Side-chain changes in a nanobody against VapC

The target is VapC, a bacterial ribonuclease. The site considered here is formed mostly by helices and mixes hydrophobic side chains with arginines.

Target sequence: MLRTLDTNICSYVLRRRPAAMLERFAGLNRQQLWLSSIVAAELRFGAAKLASSRFTTAVEAWLAGFDVQAWPVQATEHYAHIRAKLERDGNIIGAMNLLIAAHALANDSVLVTNNAREFARVPGLAIEEWQLT

Starting nanobody (VHH, 123 residues): DVQLVESGGGLVQPGGSLRLSCAASGFTSSNYAMGWFRQAPGKEREFIGAIFWANGKTFYAISEKGRFTISRDNSKNTLYLQMNSLRPEDTAVYYCAKGKSFPVSFEEGYAYWGQGTLVTVSS

Modelled complex:
Amino acid sequence: MLRTLDTNICSYVLRRRPAAMLERFAGLNRQQLWLSSIVAAELRFGAAKLASSRFTTAVEAWLAGFDVQAWPVQATEHYAHIRAKLERDGNIIGAMNLLIAAHALANDSVLVTNNAREFARVPGLAIEEWQLT
Amino acid sequence: DVQLVESGGGLVQPGGSLRLSCAASGFTSSNYAMGWFRQAPGKEREFIGAIFWANGKTFYAISEKGRFTISRDNSKNTLYLQMNSLRPEDTAVYYCAKGKSFPVSFEEGYAYWGQGTLVTVSS
Repeated sequence: MLRTLDTNICSYVLRRRPAAMLERFAGLNRQQLWLSSIVAAELRFGAAKLASSRFTTAVEAWLAGFDVQAWPVQATEHYAHIRAKLERDGNIIGAMNLLIAAHALANDSVLVTNNAREFARVPGLAIEEWQLT
Repeated sequence: DVQLVESGGGLVQPGGSLRLSCAASGFTSSNYAMGWFRQAPGKEREFIGAIFWANGKTFYAISEKGRFTISRDNSKNTLYLQMNSLRPEDTAVYYCAKGKSFPVSFEEGYAYWGQGTLVTVSS
């Protein structure tokens, strides 16, 4: 079962290193974990903004542990349909989260997030909610 | 029972080279990373780099200047650190570690540690 992580999960682990979440990662098959290049871009932006050699190392070490996949052309159809529906319904989500969700759909992947409420608005997205504590 | 044994430390002149080894035993899975850390006197333990065991991909601390190379021999279950152009500030105890989870640049990502091998760079 493929799993991808949203930016907030990744950022939380990198900043807080919570023992329970680290143990959860220890139980997962690394071969089934991947990240969107959108998540990588957001994490690298956070590192560039902080301008810390230690945090930049942490972000790059984290990314190196995953299959980081370029956002694919196949996700463009998912993006367009989801965005049009959500705008019609008055129910928009964050732009970067929409790109991440579209990528997860293109890969038939479960999205791991702490914000299931926002991502539940995306039709057909399989969601696994992780508590941050 | 996982055991990690470092070797290859010693005294070396500035500009010299050393190769450290970390013999690992008791492994039953390839879903892990191995890392090198060092601790200079009076300093916190510092991440040098890691290798993801399944695919051999390496990663180095951003502050590392390309003088160190991590490699593995999967058939011998051994991790290596090749250190070139050594400087007195590289003097430290060098530790290998085996990771149980992410992230690999933090000590919290490693469940098993060797006892360390001392590297002294001095003229």

All structures and outcomes here were computed, and none was measured in a lab. Numbering is sequential along each chain rather than by an antibody scheme.

In the starting model, the binder's CDR3 laid F102, P103, V104 and F106 against the target, flanked by salt bridges from K100 and E108. CDR2 contributed F52 and F59, and the framework F47 and I62. Each trial was compared with the parent, meaning the best design up to that point.

1. Once N31W was introduced, the predicted interaction stayed about the same. In CDR1, asparagine had only grazed target R30, whereas tryptophan lay against it. The extra contact brought no evident benefit, and the parent was kept.

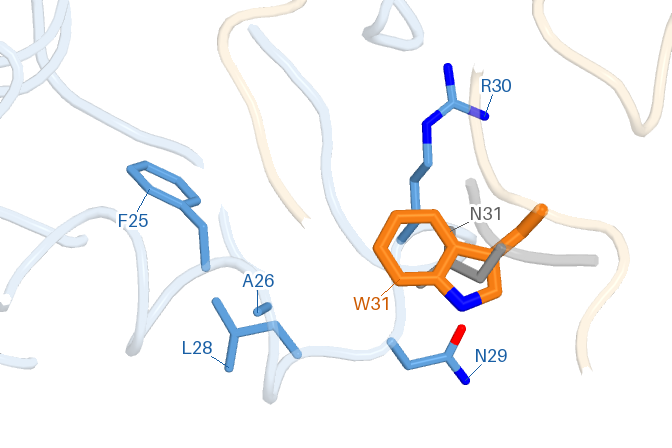
N31W near target F25, A26 and R30, with the old side chain gray, the new one orange and target residues blue. Only one of the repeated predictions is pictured each time, with dashes for its possible hydrogen bonds; the text goes by what most predictions agree on, which may be fewer bonds.

2. The F52R+F102M variant was predicted to be far less able to bind. Binder F52 had rested on target R30, A64 and G65, and F102 on target F25, R30, W62 and G65. The variant could not be placed reliably, and the loss of either ring could have been responsible.

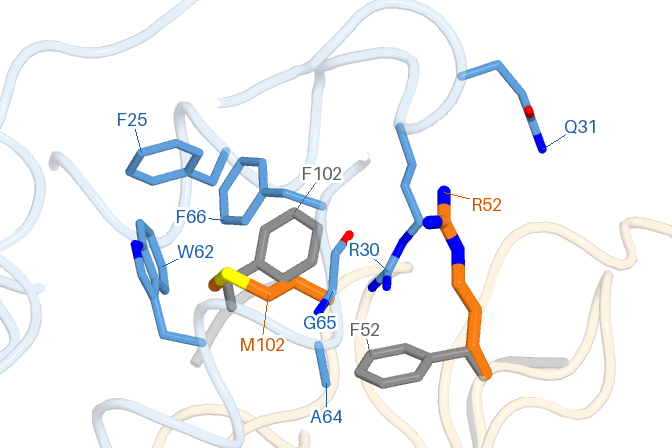
F52R+F102M laid onto the parent's pose, near target F25, R30, W62 and G65.

3. For F106V, predicted affinity fell sharply. The CDR3 phenylalanine had bridged target R17 and A58, and with valine no dependable pose emerged. Valine is also hydrophobic, so reach or a flat face probably mattered here.

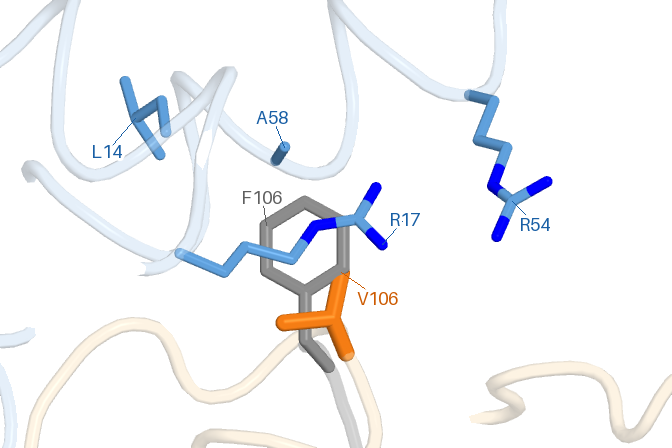
F106V with target L14, R17, R54 and A58.

4. F52I+S105R was modelled as a much weaker binder than the parent. Isoleucine removed the ring beside target R30, A64 and G65, while arginine replaced a CDR3 serine that had just brushed target T57, A58 and A61. Lost packing or crowding could explain this, but there was no trustworthy pose to check.

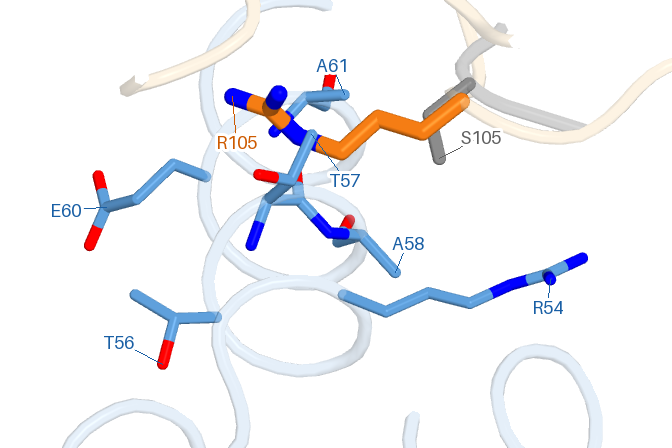
S105R laid onto the parent's pose, near target R54, T57, A58 and A61.

5. F102K gave a large loss in predicted affinity. The binding geometry became uncertain, plausibly because a charged, flexible lysine was a poor substitute for a ring lying against target F25 and W62.

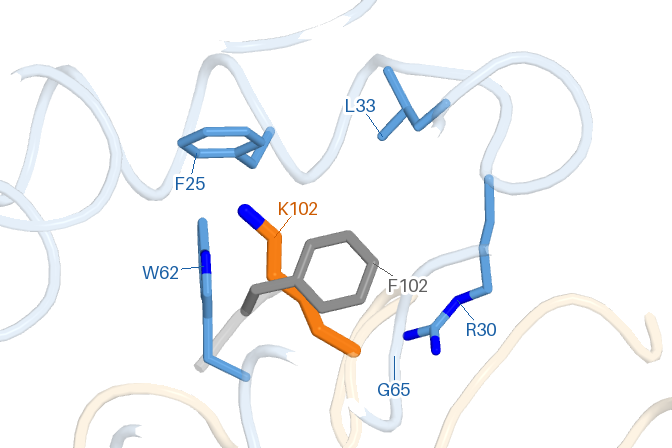
F102K laid onto the parent's pose, near target F25, R30, L33 and W62.

6. With F106D, the modelled interaction weakened. Packing on target R17 and A58 gave way to salt bridges with target R16 and R54, and the binder shifted. Its K57 gained a hydrogen bond to the backbone of target F66, but F47 left target T57, and I62 lost contacts with target T56 and T57. The new polar links apparently did not repay those losses.

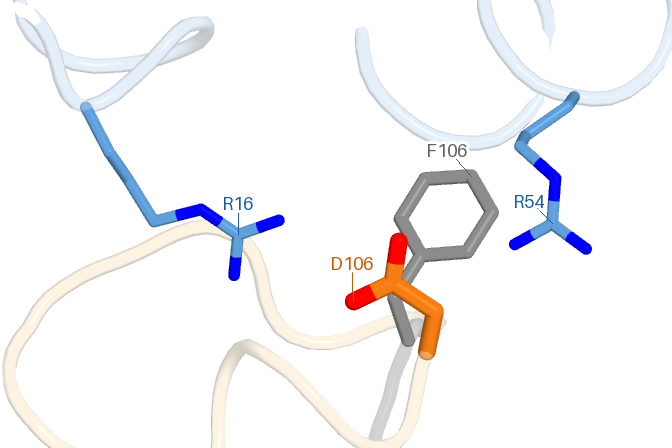
F106D with target R16 and R54, the parent laid onto the new pose.

7. S101L+F106Q was expected to leave the nanobody far less able to bind. Binder S101 had hardly met target A26, while F106 had leaned on target R17 and A58. No reliable pose resulted. Losing that ring fits the earlier trials, although the leucine may have contributed.

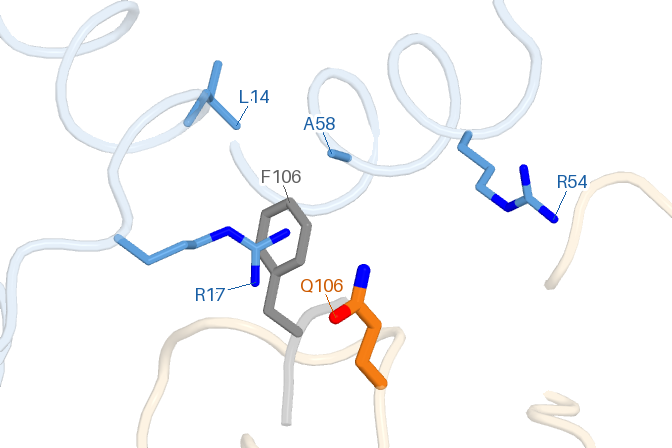
F106Q with target L14, R17, R54 and A58.

8. For K100F+F106S, computed affinity fell far below the parent's. The changes removed both the lysine paired with target E23 and the ring on target R17 and A58. The variant's placement was uncertain, and the two costs could not be separated.

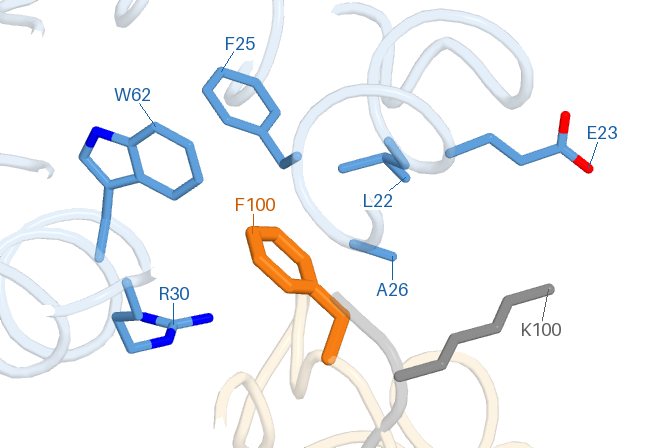
K100F with target L22, E23, F25 and A26.

9. F102Y was predicted to be a much weaker binder. Tyrosine adds only a hydroxyl to the ring that had contacted target F25 and W62, yet no convincing pose remained. This pocket may lack the room or a hydrogen-bond partner for a polar tip.

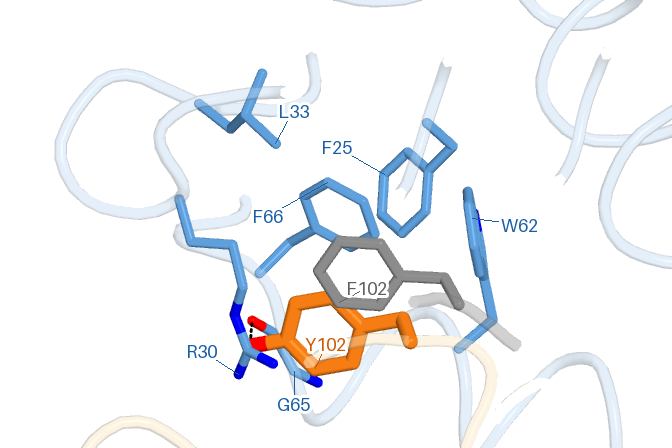
F102Y with target F25, R30, L33, W62 and F66.

10. N31D+S101P gave a gain in predicted affinity and became the parent. Binder D31 made no consistent contact, and P101 skimmed target R30 where serine had skimmed target A26. Binder P103 picked up target A61, while F52 lost target A64 and G65. These contacts do not explain the gain. Proline may have shaped CDR3, or aspartate may have suited the nearby arginine.

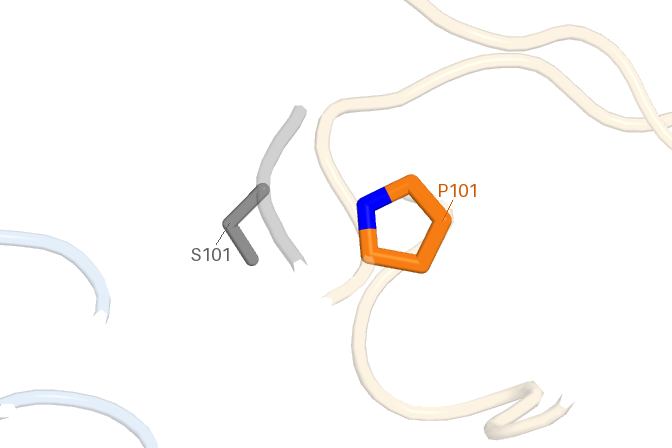
S101P, the parent laid onto the new pose, with no target residue close enough to draw.

11. Once F102W+E108T was introduced, the predicted interaction weakened. Tryptophan met the same target residues as the new parent's phenylalanine: F25, R30, L33, W62, G65 and F66. Threonine gave up the salt bridge to target R17 and scarcely reached target L22. That lost pairing is the visible suspect, though a cost from the larger ring cannot be excluded.

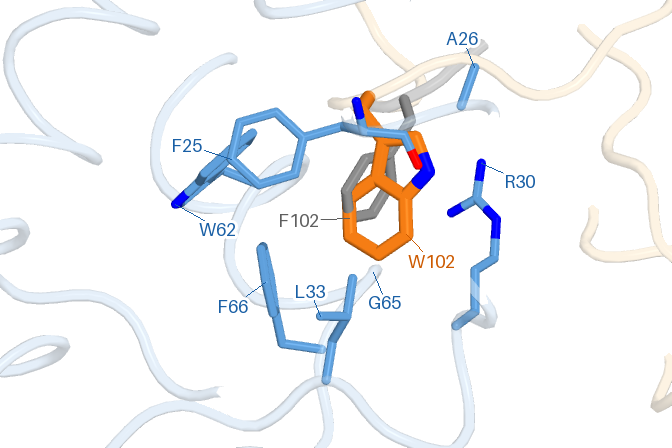
F102W with target F25, R30, L33, W62 and F66.

12. The F59E+F106E variant was predicted to bind far less well. In the parent, F59 covered target E60 and A61, and F106 covered target L14, R17 and L22. The variant had no settled pose. Both changes put charge where a ring had packed, and binder E59 may also have been repelled by target E60.

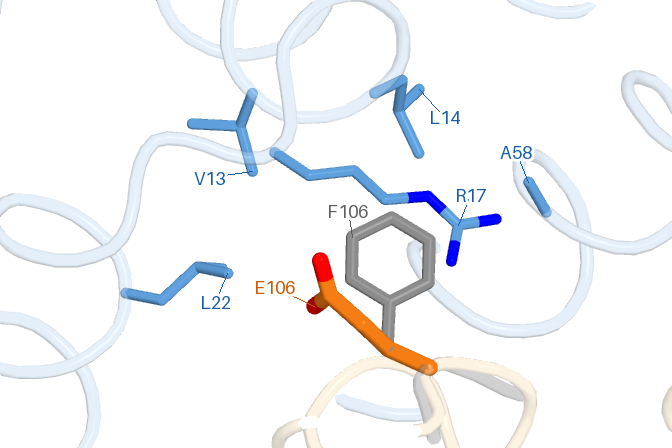
F106E laid onto the parent's pose, near target L14, R17, L22 and A58.

13. For E108K, predicted affinity dropped steeply. Glutamate had paired with target R17, and after the charge reversal the binder could not be positioned with confidence. Repulsion between lysine and arginine is the likely reason.

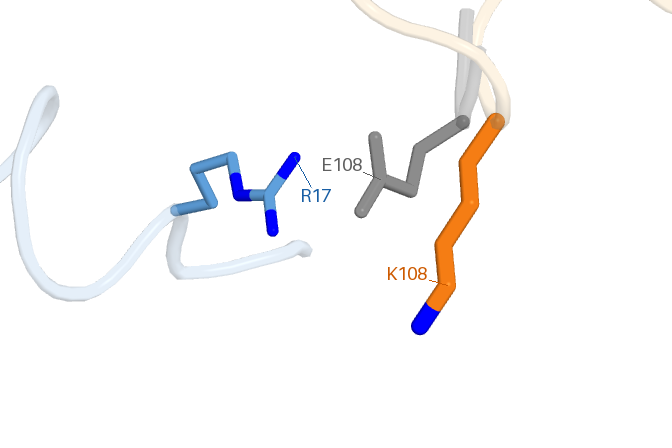
E108K with target R17.

14. P103V was modelled as a stronger binder and was carried forward. Proline had touched target A61 and W62, whereas valine kept W62 and reached target L22. Binder E44 lost a salt bridge to target R54, and F102 lost contact with target G65, so a better hydrophobic fit at 103 presumably outweighed both.

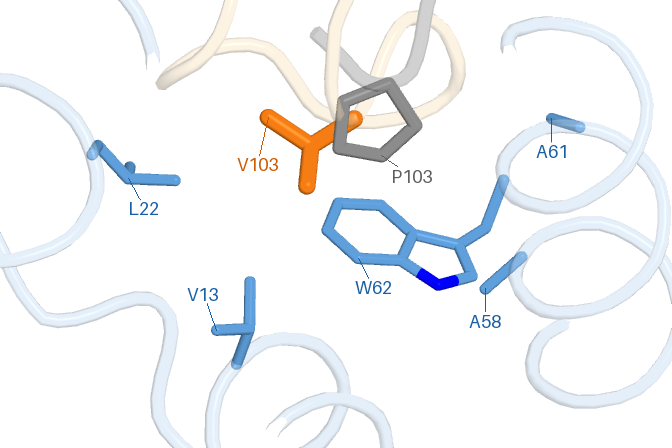
P103V with target V13, L22, A58, A61 and W62.

15. P101G+V103F brought a predicted affinity gain and became the parent. Phenylalanine kept valine's contacts with target L22 and W62 and extended to target V13, R17 and F25. Glycine made a backbone hydrogen bond to target R30, against which the parent's proline had rested, and binder E108 gained contact with target L22. Fuller coverage of the hydrophobic patch is a plausible cause, but neither change was tested alone.

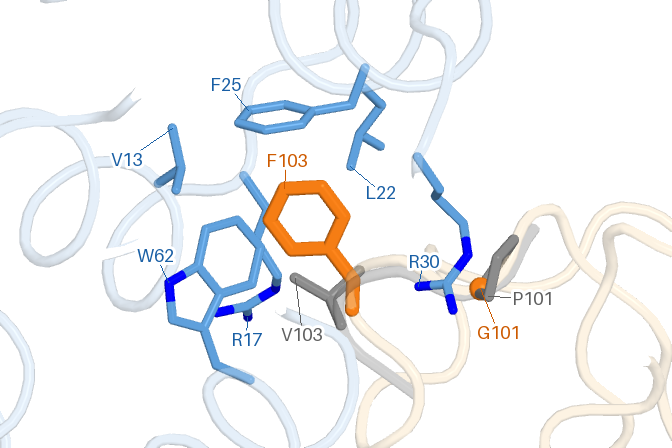
P101G+V103F with target V13, R17, L22, F25, R30 and W62.

16. With E108Y, the computed interaction weakened. Tyrosine lay against target R17, P18 and L22 and hydrogen-bonded to the backbone of P18 and L22. However, the salt bridge to R17 was gone, and binder F103 lost target L22. Charge pairing seemed to be worth more here than broader contact.

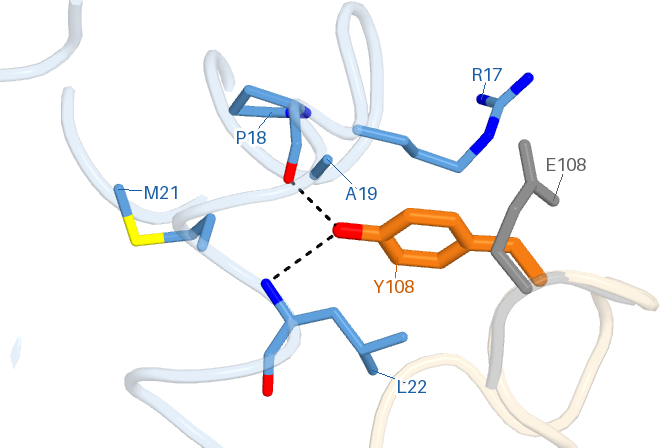
E108Y with target R17, P18 and L22.

17. The D31N variant was predicted to bind about as well as the parent, which was kept. The salt bridge to target R30 became a hydrogen bond, while binder G101 lost its bond to R30 and F102 its contact with target W62. A negative charge at 31 therefore looked dispensable in this background.

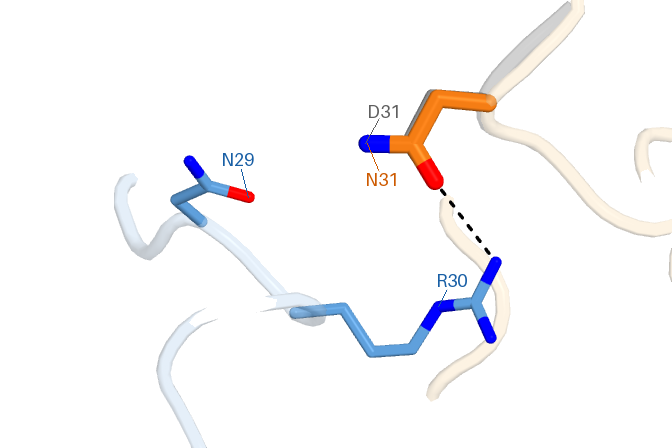
D31N with target N29 and R30.

18. For F52H, predicted affinity fell. Phenylalanine had lain over target A64 and G65, whereas histidine sat against target R30. Binder F102 also lost target R30, L33 and F66, and gains such as a salt bridge from K100 to target E23 did not compensate. The smaller, more polar ring probably suited the alanine and glycine surface less well.

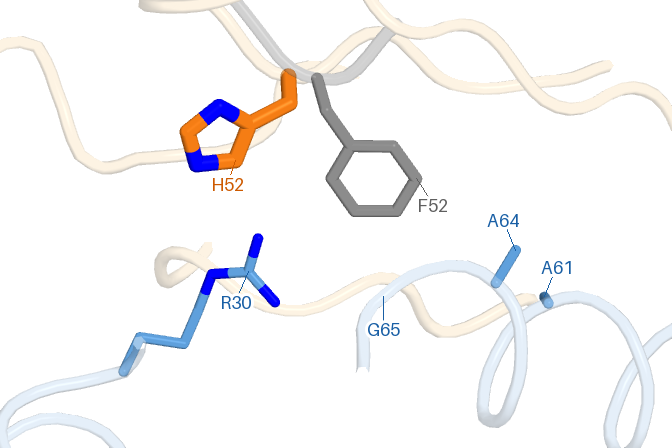
F52H with target R30, A61, A64 and G65.

The best design overall came from trial 15. It differed from the start by N31D+S101G+P103F and was predicted to bind far better, with a confidently modelled interface.

Final sequence: DVQLVESGGGLVQPGGSLRLSCAASGFTSSDYAMGWFRQAPGKEREFIGAIFWANGKTFYAISEKGRFTISRDNSKNTLYLQMNSLRPEDTAVYYCAKGKGFFVSFEEGYAYWGQGTLVTVSS

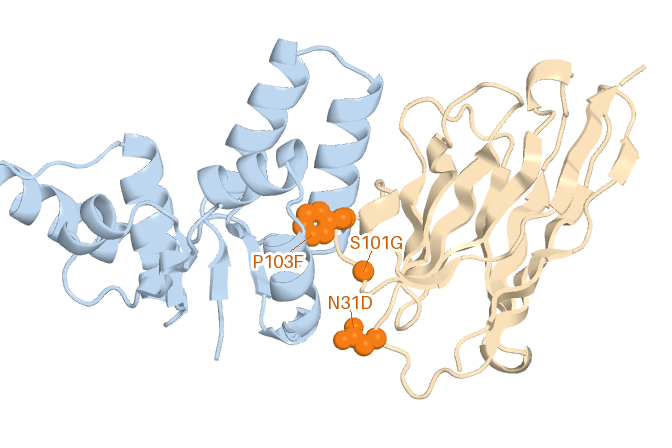
The final complex, with the target pale blue, the binder pale orange and side chains that differ from the start as orange spheres.

For this target, the predictions favor a cluster of phenylalanines in CDR3: F102 against target F25, R30, L33, W62 and F66; F103 against target V13, R17, L22, F25 and W62; and F106 against target R17 and A58. They also favor an acidic side chain at binder 108 to pair with target R17, and phenylalanine at binder 52 over target A64 and G65.

Binder G101 and F59 belong to the best design, but were judged only alongside other changes. Framework F47 and I62 rest on target T57 and were never varied, while binder position 31 tolerated quite different side chains. The predictions argue against a charge or hydroxyl at binder 102, small or polar replacements at 106, histidine at 52, and removing or, above all, reversing the charge at 108.